Designing a minibinder for an LppP/LprE family lipoprotein

The starting design is a 72-residue minibinder that lays two helices against its target, an LppP/LprE family lipoprotein from Actinomycetes. Every structure described here, and every rise, fall or lack of change in binding, is estimated by computation rather than measured.

Target sequence: MDFEWAPEQAELENYDNCAALSWILITARGGTVSTPWQIILFHQGEFIGTATYTSFGFYPNVSRIDDASIEVDYRYPLEGEGNAGASGSAISTFTYDEATGEVIHAGEFPPTQ

Starting binder sequence: MVKIKIKNAGSEEWTEIEAETEKEFLRGIAAFIVEAQEKGETLIVKVDDEEYELSPEEFLEFNREMIKELNQ

This is the structural model for those sequences.
């Protein structure tokens, strides 16, 4: 157990029970720059899962594309940077697919280290 | 208002959640959702002294019911 999730630090402002896709951000207690973050996804107020199976160590910059789609800029350290560095960028999109009821991922995740 | 007890399947300790709004409920369950997802564990909830072990599909239905209750 590397950390404890901190619900009191969750960011709830983008939850929207009218949207085909909306989200909540949660982070772990401890407060470093590399503290894990996870994105929790909702369809019209119903929980549908997390954006990824595992969490990532930097604040994910989430932007809404449209009612059913978001873009996430995952940051990560480039080779030679310390864990406080975050010059790397991996762009993902997540789209709620009405036909299947599933979230479709496209793009990249941070490289495995 | 919704009152439940929840824990991850691997835990021995129940957490009480009491929420009057959707956001309060979601803030209450967020840590359990993420931990269950990462560990591949089910969630265990207790509502009115009835205990339910929730698969991912069952959790979606449970969440829907709680949100409906909070919106009435």
């Amino acid at each position: 157990m590397d950390f404890e999730w901190a619900p009191e630090q969750a960011e709830l402002e983008n939850y929207d029970n009218c949207a085909a896709l909306s989200w909540i951000l949660i982070t772990a207690r401890g407060g470093t720059v590399s503290t894990p973050w996870q994105i929790i996804l909702f369809h019209q107020g119903e929980f549908i899962g997390t954006a990824t199976y595992t969490s990532f160590g930097f604040y994910p910059n989430v932007s809404r594309i449209d009612d059913a789609s978001i873009e996430v800029d995952y940051r990560y350290p480039l080779e030679g940077e310390g864990n406080a560095g975050a010059s790397g960028s991996a762009i993902s999109t997540f789209t709620y697919d009405e036909a299947t009821g599933e979230v479709i991922h496209a793009g990249e995740f941070p490289p495995t280290q | 208002m919704v009152k439940i007890k929840i824990k991850n399947a691997g835990s021995e300790e129940w957490t009480e959640i009491e929420a009057e709004t959707e956001k309060e409920f979601l803030r209450g369950i967020a840590a359990f959702i993420v931990e269950a997802q990462e560990k591949g564990e089910t969630l265990i909830v207790k509502v009115d002294d009835e205990e339910y072990e929730l698969s991912p599909e069952e959790f979606l239905e449970f969440n829907r019911e709680m949100i409906k209750e909070l919106n009435q």

On the binder's first helix, Glu22 hydrogen-bonds to target Tyr15 and Asn17, Leu26 nestles against target Tyr15, Ile24 and Phe42, and Arg27 bonds to the target backbone at Pro7 and Glu8. Farther along, binder Ile33 and Val34 cover target strand residues, including Phe47 and Ile40. The second helix brings Phe59 and Leu60 to target Phe47, and Arg64 to target Glu46. Each variant carries mutations in the parent sequence, meaning the best binder so far.

What happens with arginine in place of Lys39, on the first helix?

Prediction: Computed binding stays about the same. Neither side chain keeps a lasting contact with the target, and both are positively charged. Binder Glu35 now rests on target Trp5, but the parent sequence is retained.

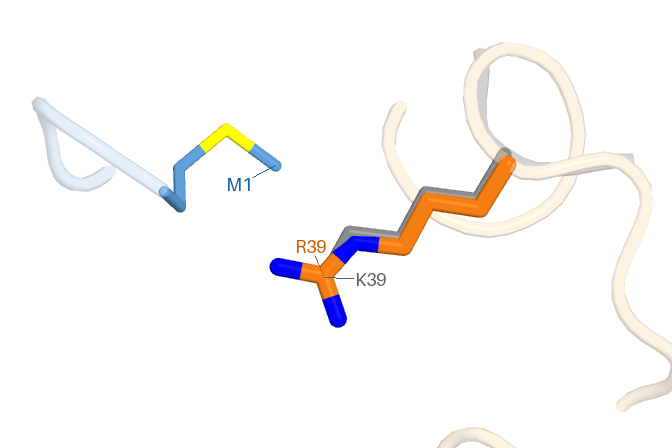
Arginine (orange) in place of binder Lys39 (gray), with target Met1 (blue). Throughout, dashed lines are the polar contacts of just the one model drawn; the text goes by what most predictions agree on, which may be fewer bonds.

What about serine in place of Glu35 on the first helix, together with arginine in place of Asn63 on the second?

Prediction: There is no real change in computed binding. Ser35 gives up a faint contact with target Trp5. Arg63 does more than the asparagine, bonding to the backbone of target Gly45, forming a salt bridge with Glu46 and leaning on Phe47. Meanwhile, binder Arg27 loses its packing against target Pro7. Gains and losses may cancel, and neither mutation is kept.

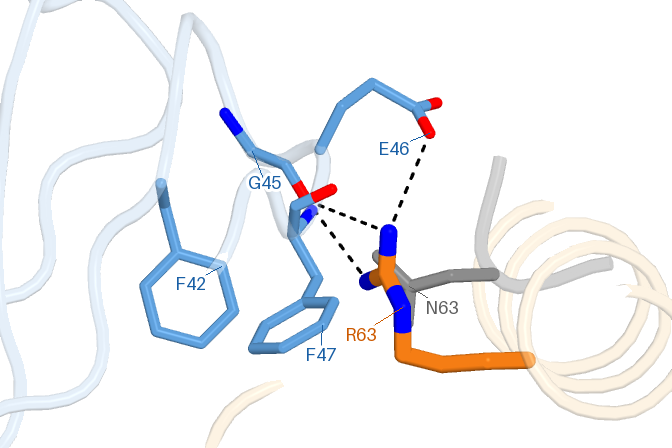
Arginine in place of binder Asn63, with target Phe42, Gly45, Glu46 and Phe47.

How does methionine fare in place of Gln37, on the first helix?

Prediction: Computed binding holds level, so glutamine stays. Its amide hydrogen-bonds to target Thr50, whereas the nonpolar methionine only grazes target Phe47. That bond therefore seems dispensable, perhaps because water can satisfy the same groups.

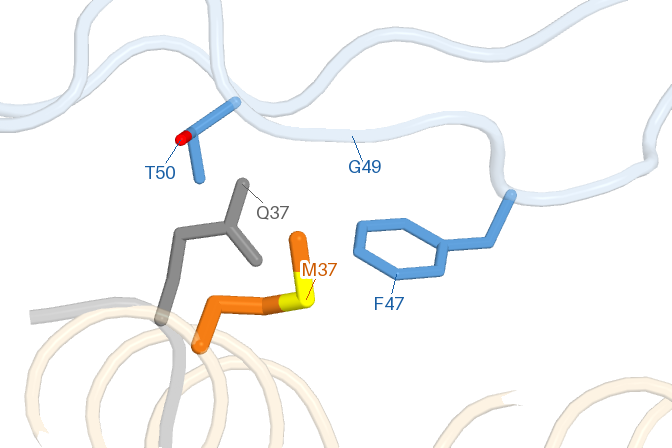
Methionine in place of binder Gln37, with target Phe47, Gly49 and Thr50.

What if the first helix takes proline in place of Glu22 and serine in place of Ala30?

Prediction: The pair leaves computed binding about where it is. Pro22 still lies against target Tyr15 but cannot make glutamate's hydrogen bonds, and Ser30 only brushes the target. Elsewhere, binder Asn71 and Arg64 gain hydrogen bonds while Leu26 and Arg27 lose some packing, so compensation is possible. The parent sequence stands.

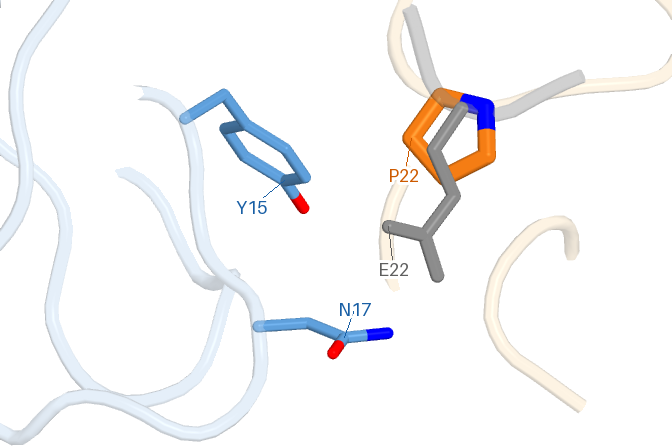
Proline in place of binder Glu22, with target Tyr15 and Asn17.

What does arginine do in place of Ala31, on the first helix?

Prediction: Computed binding hardly moves. Alanine skims target Trp5, Pro7 and Ile26, while arginine stretches along Trp5 and Pro7 and forms a salt bridge with target Glu4. Binder Leu26, however, loses its packing with target Ile24. The added contacts bring no net benefit, and the mutation is dropped.

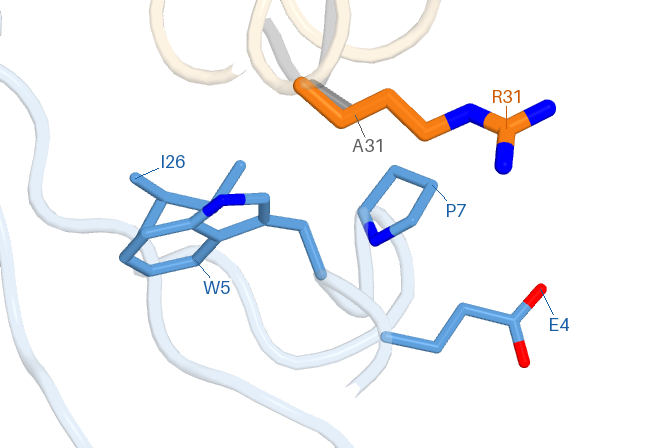
Arginine in place of binder Ala31, with target Glu4, Trp5, Pro7 and Ile26.

And lysine in place of Arg64, on the second helix?

Prediction: Computed binding is essentially unchanged. Both long, positive side chains lie against target Glu46 and pair with its negative charge, which probably makes them interchangeable here. Arginine remains in the parent sequence.

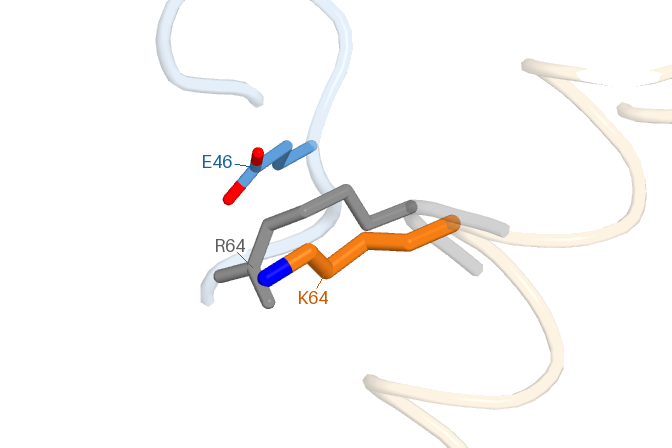
Lysine in place of binder Arg64, with target Glu46.

What follows from tryptophan in place of Glu22 and lysine in place of Gln37, toward opposite ends of the first helix?

Prediction: Computed binding goes down sharply, and the variant is discarded. The original residues hydrogen-bond to target Tyr15, Asn17 and Thr50, but the variant cannot be placed reliably on the target, so its contacts are unknown. Earlier variants lose those bonds without harm, which points to the new bulk or charge as the trouble. Neither mutation can be blamed alone.

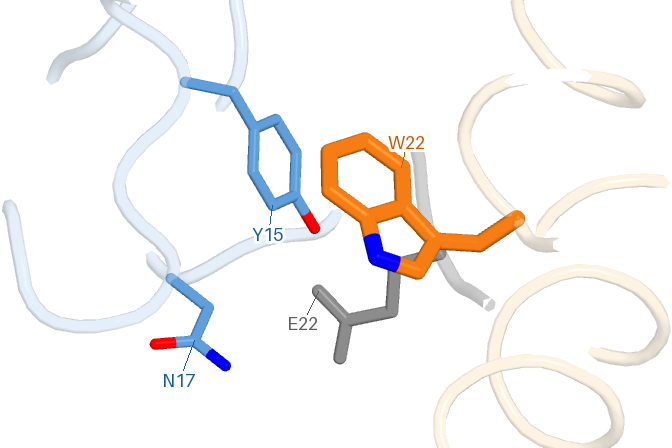
Tryptophan in place of binder Glu22, with target Tyr15 and Asn17.

How does the binder respond to alanine in place of Lys23 and aspartate in place of Leu26, both on the first helix?

Prediction: Computed binding goes down a long way. In the parent sequence, Lys23 rests on target Leu12 and Tyr15, and Leu26 on target Tyr15, Ile24 and Phe42. The variant has no trustworthy bound arrangement and is rejected. Burying a charged aspartate against these greasy residues is a plausible cause, although shortening the lysine may also contribute.

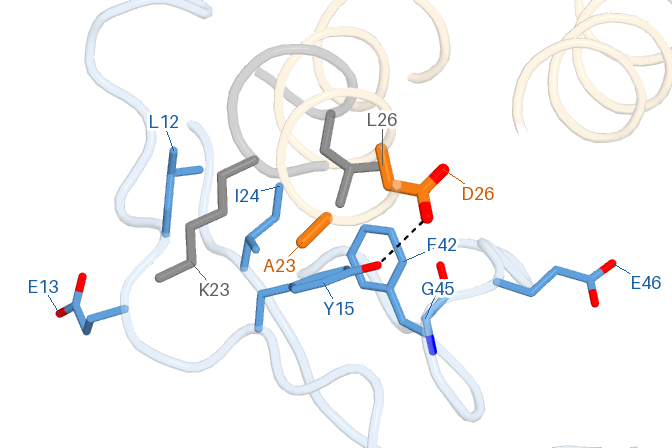
Aspartate in place of binder Leu26 and alanine in place of Lys23, with target residues including Leu12, Tyr15, Ile24 and Phe42.

What does serine in place of Ala30 do on its own?

Prediction: It makes little difference to computed binding and is not kept. Alanine only just reaches target Ile26 and Ile40, and serine adds no more than a glancing contact with target Pro7. Both seem too small to engage this nonpolar surface.

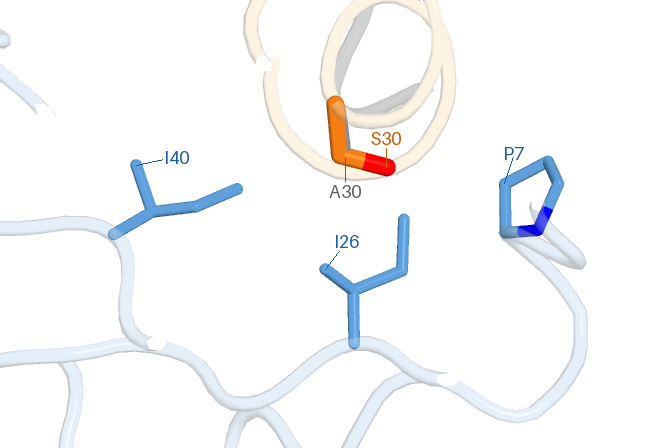
Serine in place of binder Ala30, with target Pro7, Ile26 and Ile40.

What comes of asparagine in place of Arg64?

Prediction: Computed binding remains much the same. The salt bridge to target Glu46 disappears, but asparagine still sits against that residue and hydrogen-bonds to the backbone of target Phe47. Binder Ile33 also picks up target Ile40. A positive charge appears optional at position 64, and the parent sequence is unchanged.

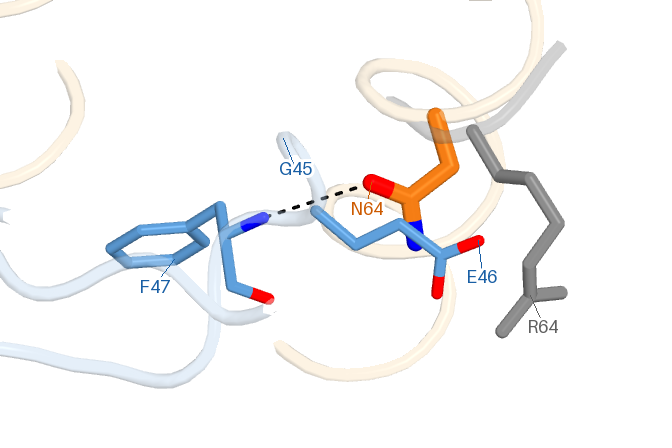
Asparagine in place of binder Arg64, with target Gly45, Glu46 and Phe47.

How about glutamine in place of Asn63?

Prediction: No clear shift appears in computed binding. Asparagine is in loose contact with target Gly45, Glu46 and Phe47, and the longer glutamine reaches the Gly45 backbone with a hydrogen bond. Binder Arg27 loses its bonds to the backbone of target Pro7 and Glu8, possibly offsetting this. The mutation is set aside.

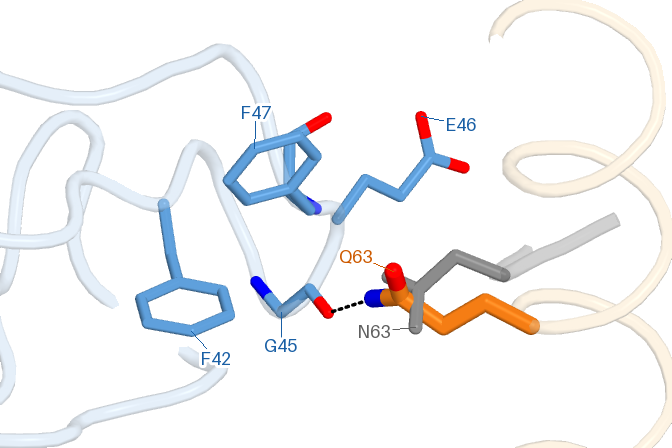
Glutamine in place of binder Asn63, with target Phe42, Gly45, Glu46 and Phe47.

And aspartate in place of Asn63?

Prediction: Again computed binding is about level. Aspartate accepts a hydrogen bond from the backbone of target Phe47, while binder Lys23 slips off target Leu12. Arginine, glutamine and aspartate each find the target backbone from here without a net gain, so asparagine stays.

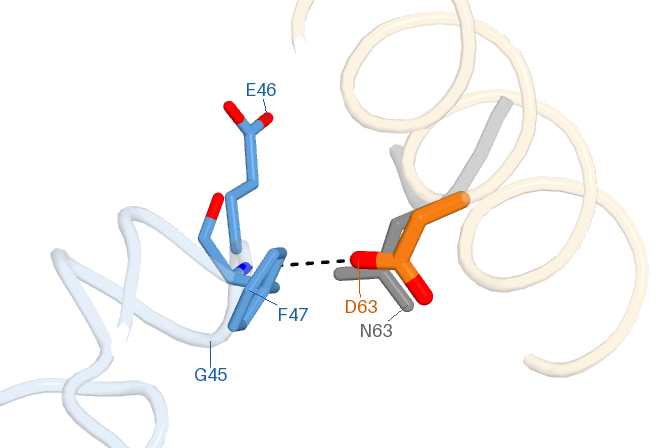
Aspartate in place of binder Asn63, with target Gly45, Glu46 and Phe47.

What happens with leucine in place of Ile33, on the first helix?

Prediction: Computed binding goes up. Isoleucine presses against target Phe47, whereas leucine meets both Phe47 and Phe42. The two side chains are equal in size, but leucine branches farther from the backbone, which probably fits these aromatic rings better. Its greater preference for helices may help too. This variant becomes the parent sequence.

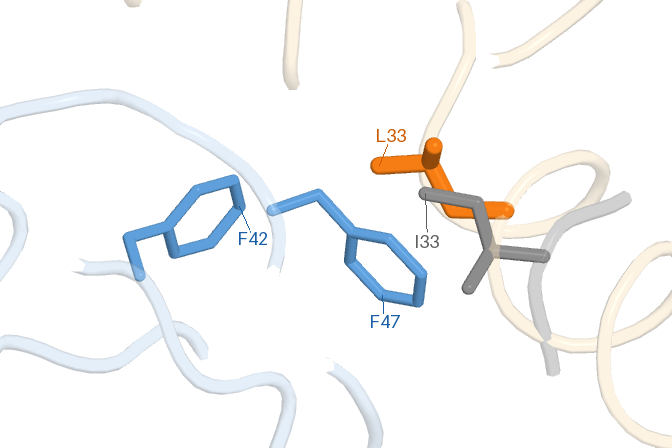
Leucine in place of binder Ile33, with target Phe42 and Phe47.

What if isoleucine in place of Ala30 is combined with tyrosine in place of Arg64?

Prediction: Together they send computed binding up, and both join Leu33 in the parent sequence. Where alanine scarcely reaches the target, Ile30 settles against target Ile40 and Phe42. Tyr64 gives up the salt bridge and lies across target Gly45 and Glu46. Binder Asn71 gains a hydrogen bond to target Asn17, while binder Ala31 loses packing with target Trp5. Burying more nonpolar surface is a likely explanation, but the credit cannot be divided between the mutations.

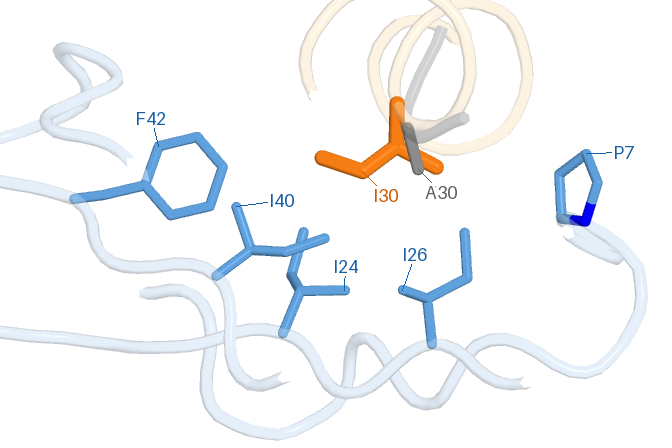
Isoleucine in place of binder Ala30, with target Pro7, Ile24, Ile26, Ile40 and Phe42.

What is the effect of lysine in place of Glu61, on the second helix?

Prediction: Computed binding holds steady. Neither residue has a persistent contact with the target, which is presumably why reversing the charge matters so little. Glutamate is retained.

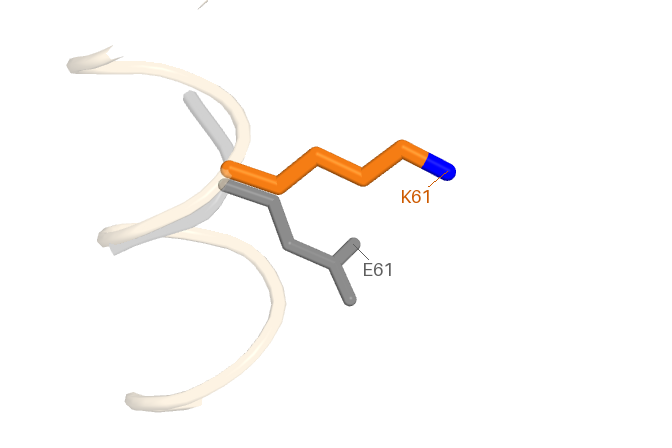
Lysine in place of binder Glu61, with no target residue near enough to show.

What about arginine in place of both Gln37 and Leu60, one on each helix?

Prediction: Computed binding goes down, and neither mutation is kept. Gln37 bonds to the backbone of target Thr50; Arg37 also bonds to that residue and lies against it and Gly49. Arg60 keeps leucine's contact with target Phe47 and adds Ile48. Despite other gains, binder Lys23, Ile30 and Val34 lose packing with target Tyr15, Phe42 and Thr50, respectively. The long, charged side chains may unsettle the wider fit, though their separate effects are unknown.

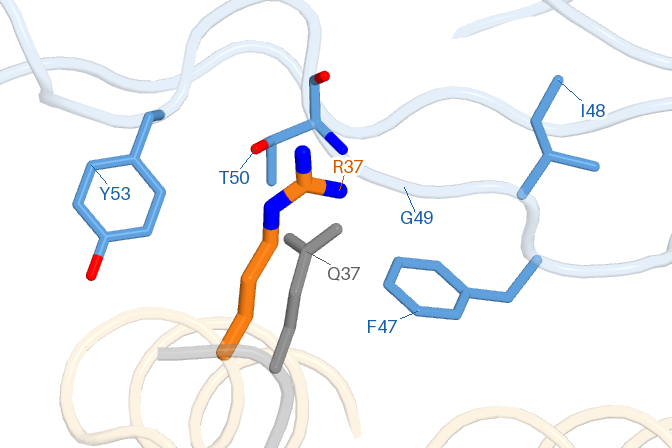
Arginine in place of binder Gln37, with target Phe47, Ile48, Gly49, Thr50 and Tyr53.

How does alanine fare in place of Glu38, on the first helix?

Prediction: Computed binding is little affected. In the current parent sequence, glutamate merely grazes target Trp5, so there seems little to lose. Alanine makes no regular contact, and binder Glu35 comes to rest on that tryptophan. The mutation is not carried forward.

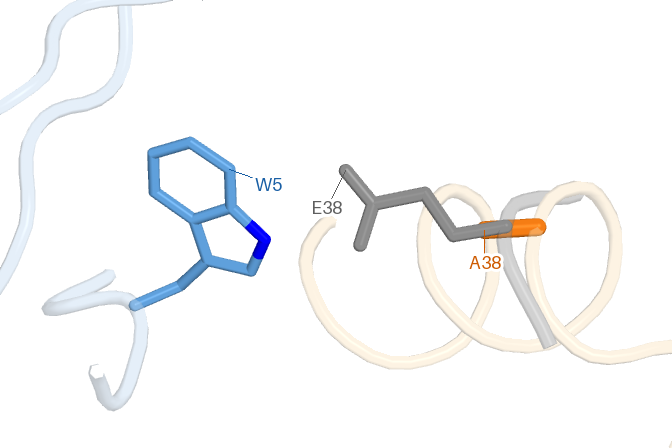
Alanine in place of binder Glu38, with target Trp5.

What does valine do in place of Ala31?

Prediction: With valine, computed binding goes up, and the mutation enters the parent sequence. Alanine's light touch on target Trp5 and Pro7 becomes firm packing, and binder Ile30 now reaches target Ile26. Arginine meets the same two rings without benefit, so a compact nonpolar group may suit them better, although arginine's result comes from an earlier parent sequence.

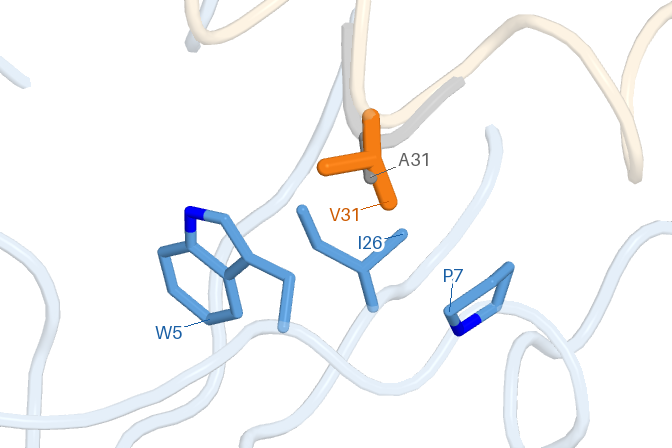
Valine in place of binder Ala31, with target Trp5, Pro7 and Ile26.

What happens with tryptophan in place of Leu60?

Prediction: Computed binding goes down steeply, so leucine stays. Tryptophan keeps the contact with target Phe47 and adds Glu46, and binder Ile30 and Val34 gain packing too. Yet binder Lys23 leaves target Tyr15, and binder Asn71 loses its bond to target Asn17. The large ring may tilt the binder away from that loop, though the contacts alone do not explain so large a fall.

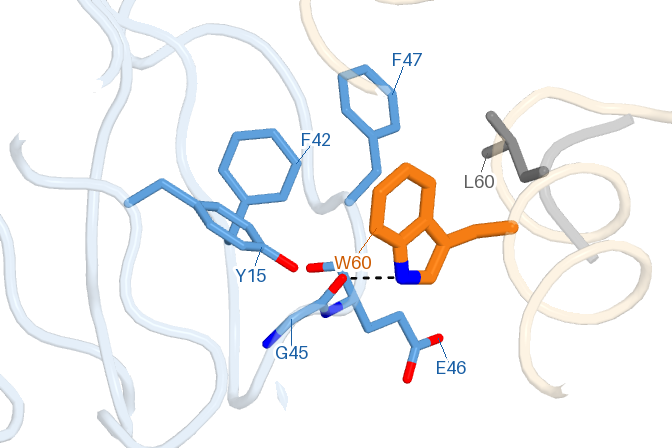
Tryptophan in place of binder Leu60, with target Tyr15, Phe42, Gly45, Glu46 and Phe47.

The best design overall has isoleucine in place of Ala30, valine in place of Ala31, leucine in place of Ile33 and tyrosine in place of Arg64. Its computed binding is far above that of the starting design, and its interface is predicted with confidence.

Final binder sequence: MVKIKIKNAGSEEWTEIEAETEKEFLRGIIVFLVEAQEKGETLIVKVDDEEYELSPEEFLEFNYEMIKELNQ

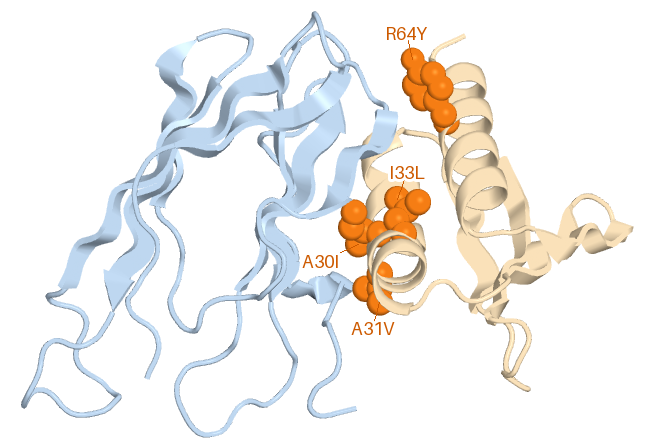
The final complex, with the target pale blue, the binder pale orange and the side chains that differ from the start as orange spheres.

So what does this target want from a binder? The predictions favor a helical face of medium-sized nonpolar side chains. Binder Leu26 covers target Tyr15, Ile24 and Phe42, and binder Ile30 covers target Ile26, Ile40 and Phe42. Binder Val31 meets target Trp5 and Pro7, binder Val34 meets target Ile40, and binder Leu33 and Leu60 share target Phe47.

Around this core, binder Tyr64, favored in combination with Ile30, lies over target Gly45 and Glu46, and binder Lys23 rests on target Leu12 and Tyr15. The binder's Glu22, Arg27, Gln37 and Asn71 supply hydrogen bonds, though those from positions 22 and 37 appear replaceable, and extra polar contacts at position 63 bring no predicted gain.

The predictions argue against a ring as bulky as tryptophan at binder position 60. They also disfavor three binder pairs: Ala23 with Asp26, Trp22 with Lys37, and Arg37 with Arg60. Above all, they favor side chains that fit the target's nonpolar patch while preserving the contacts around it.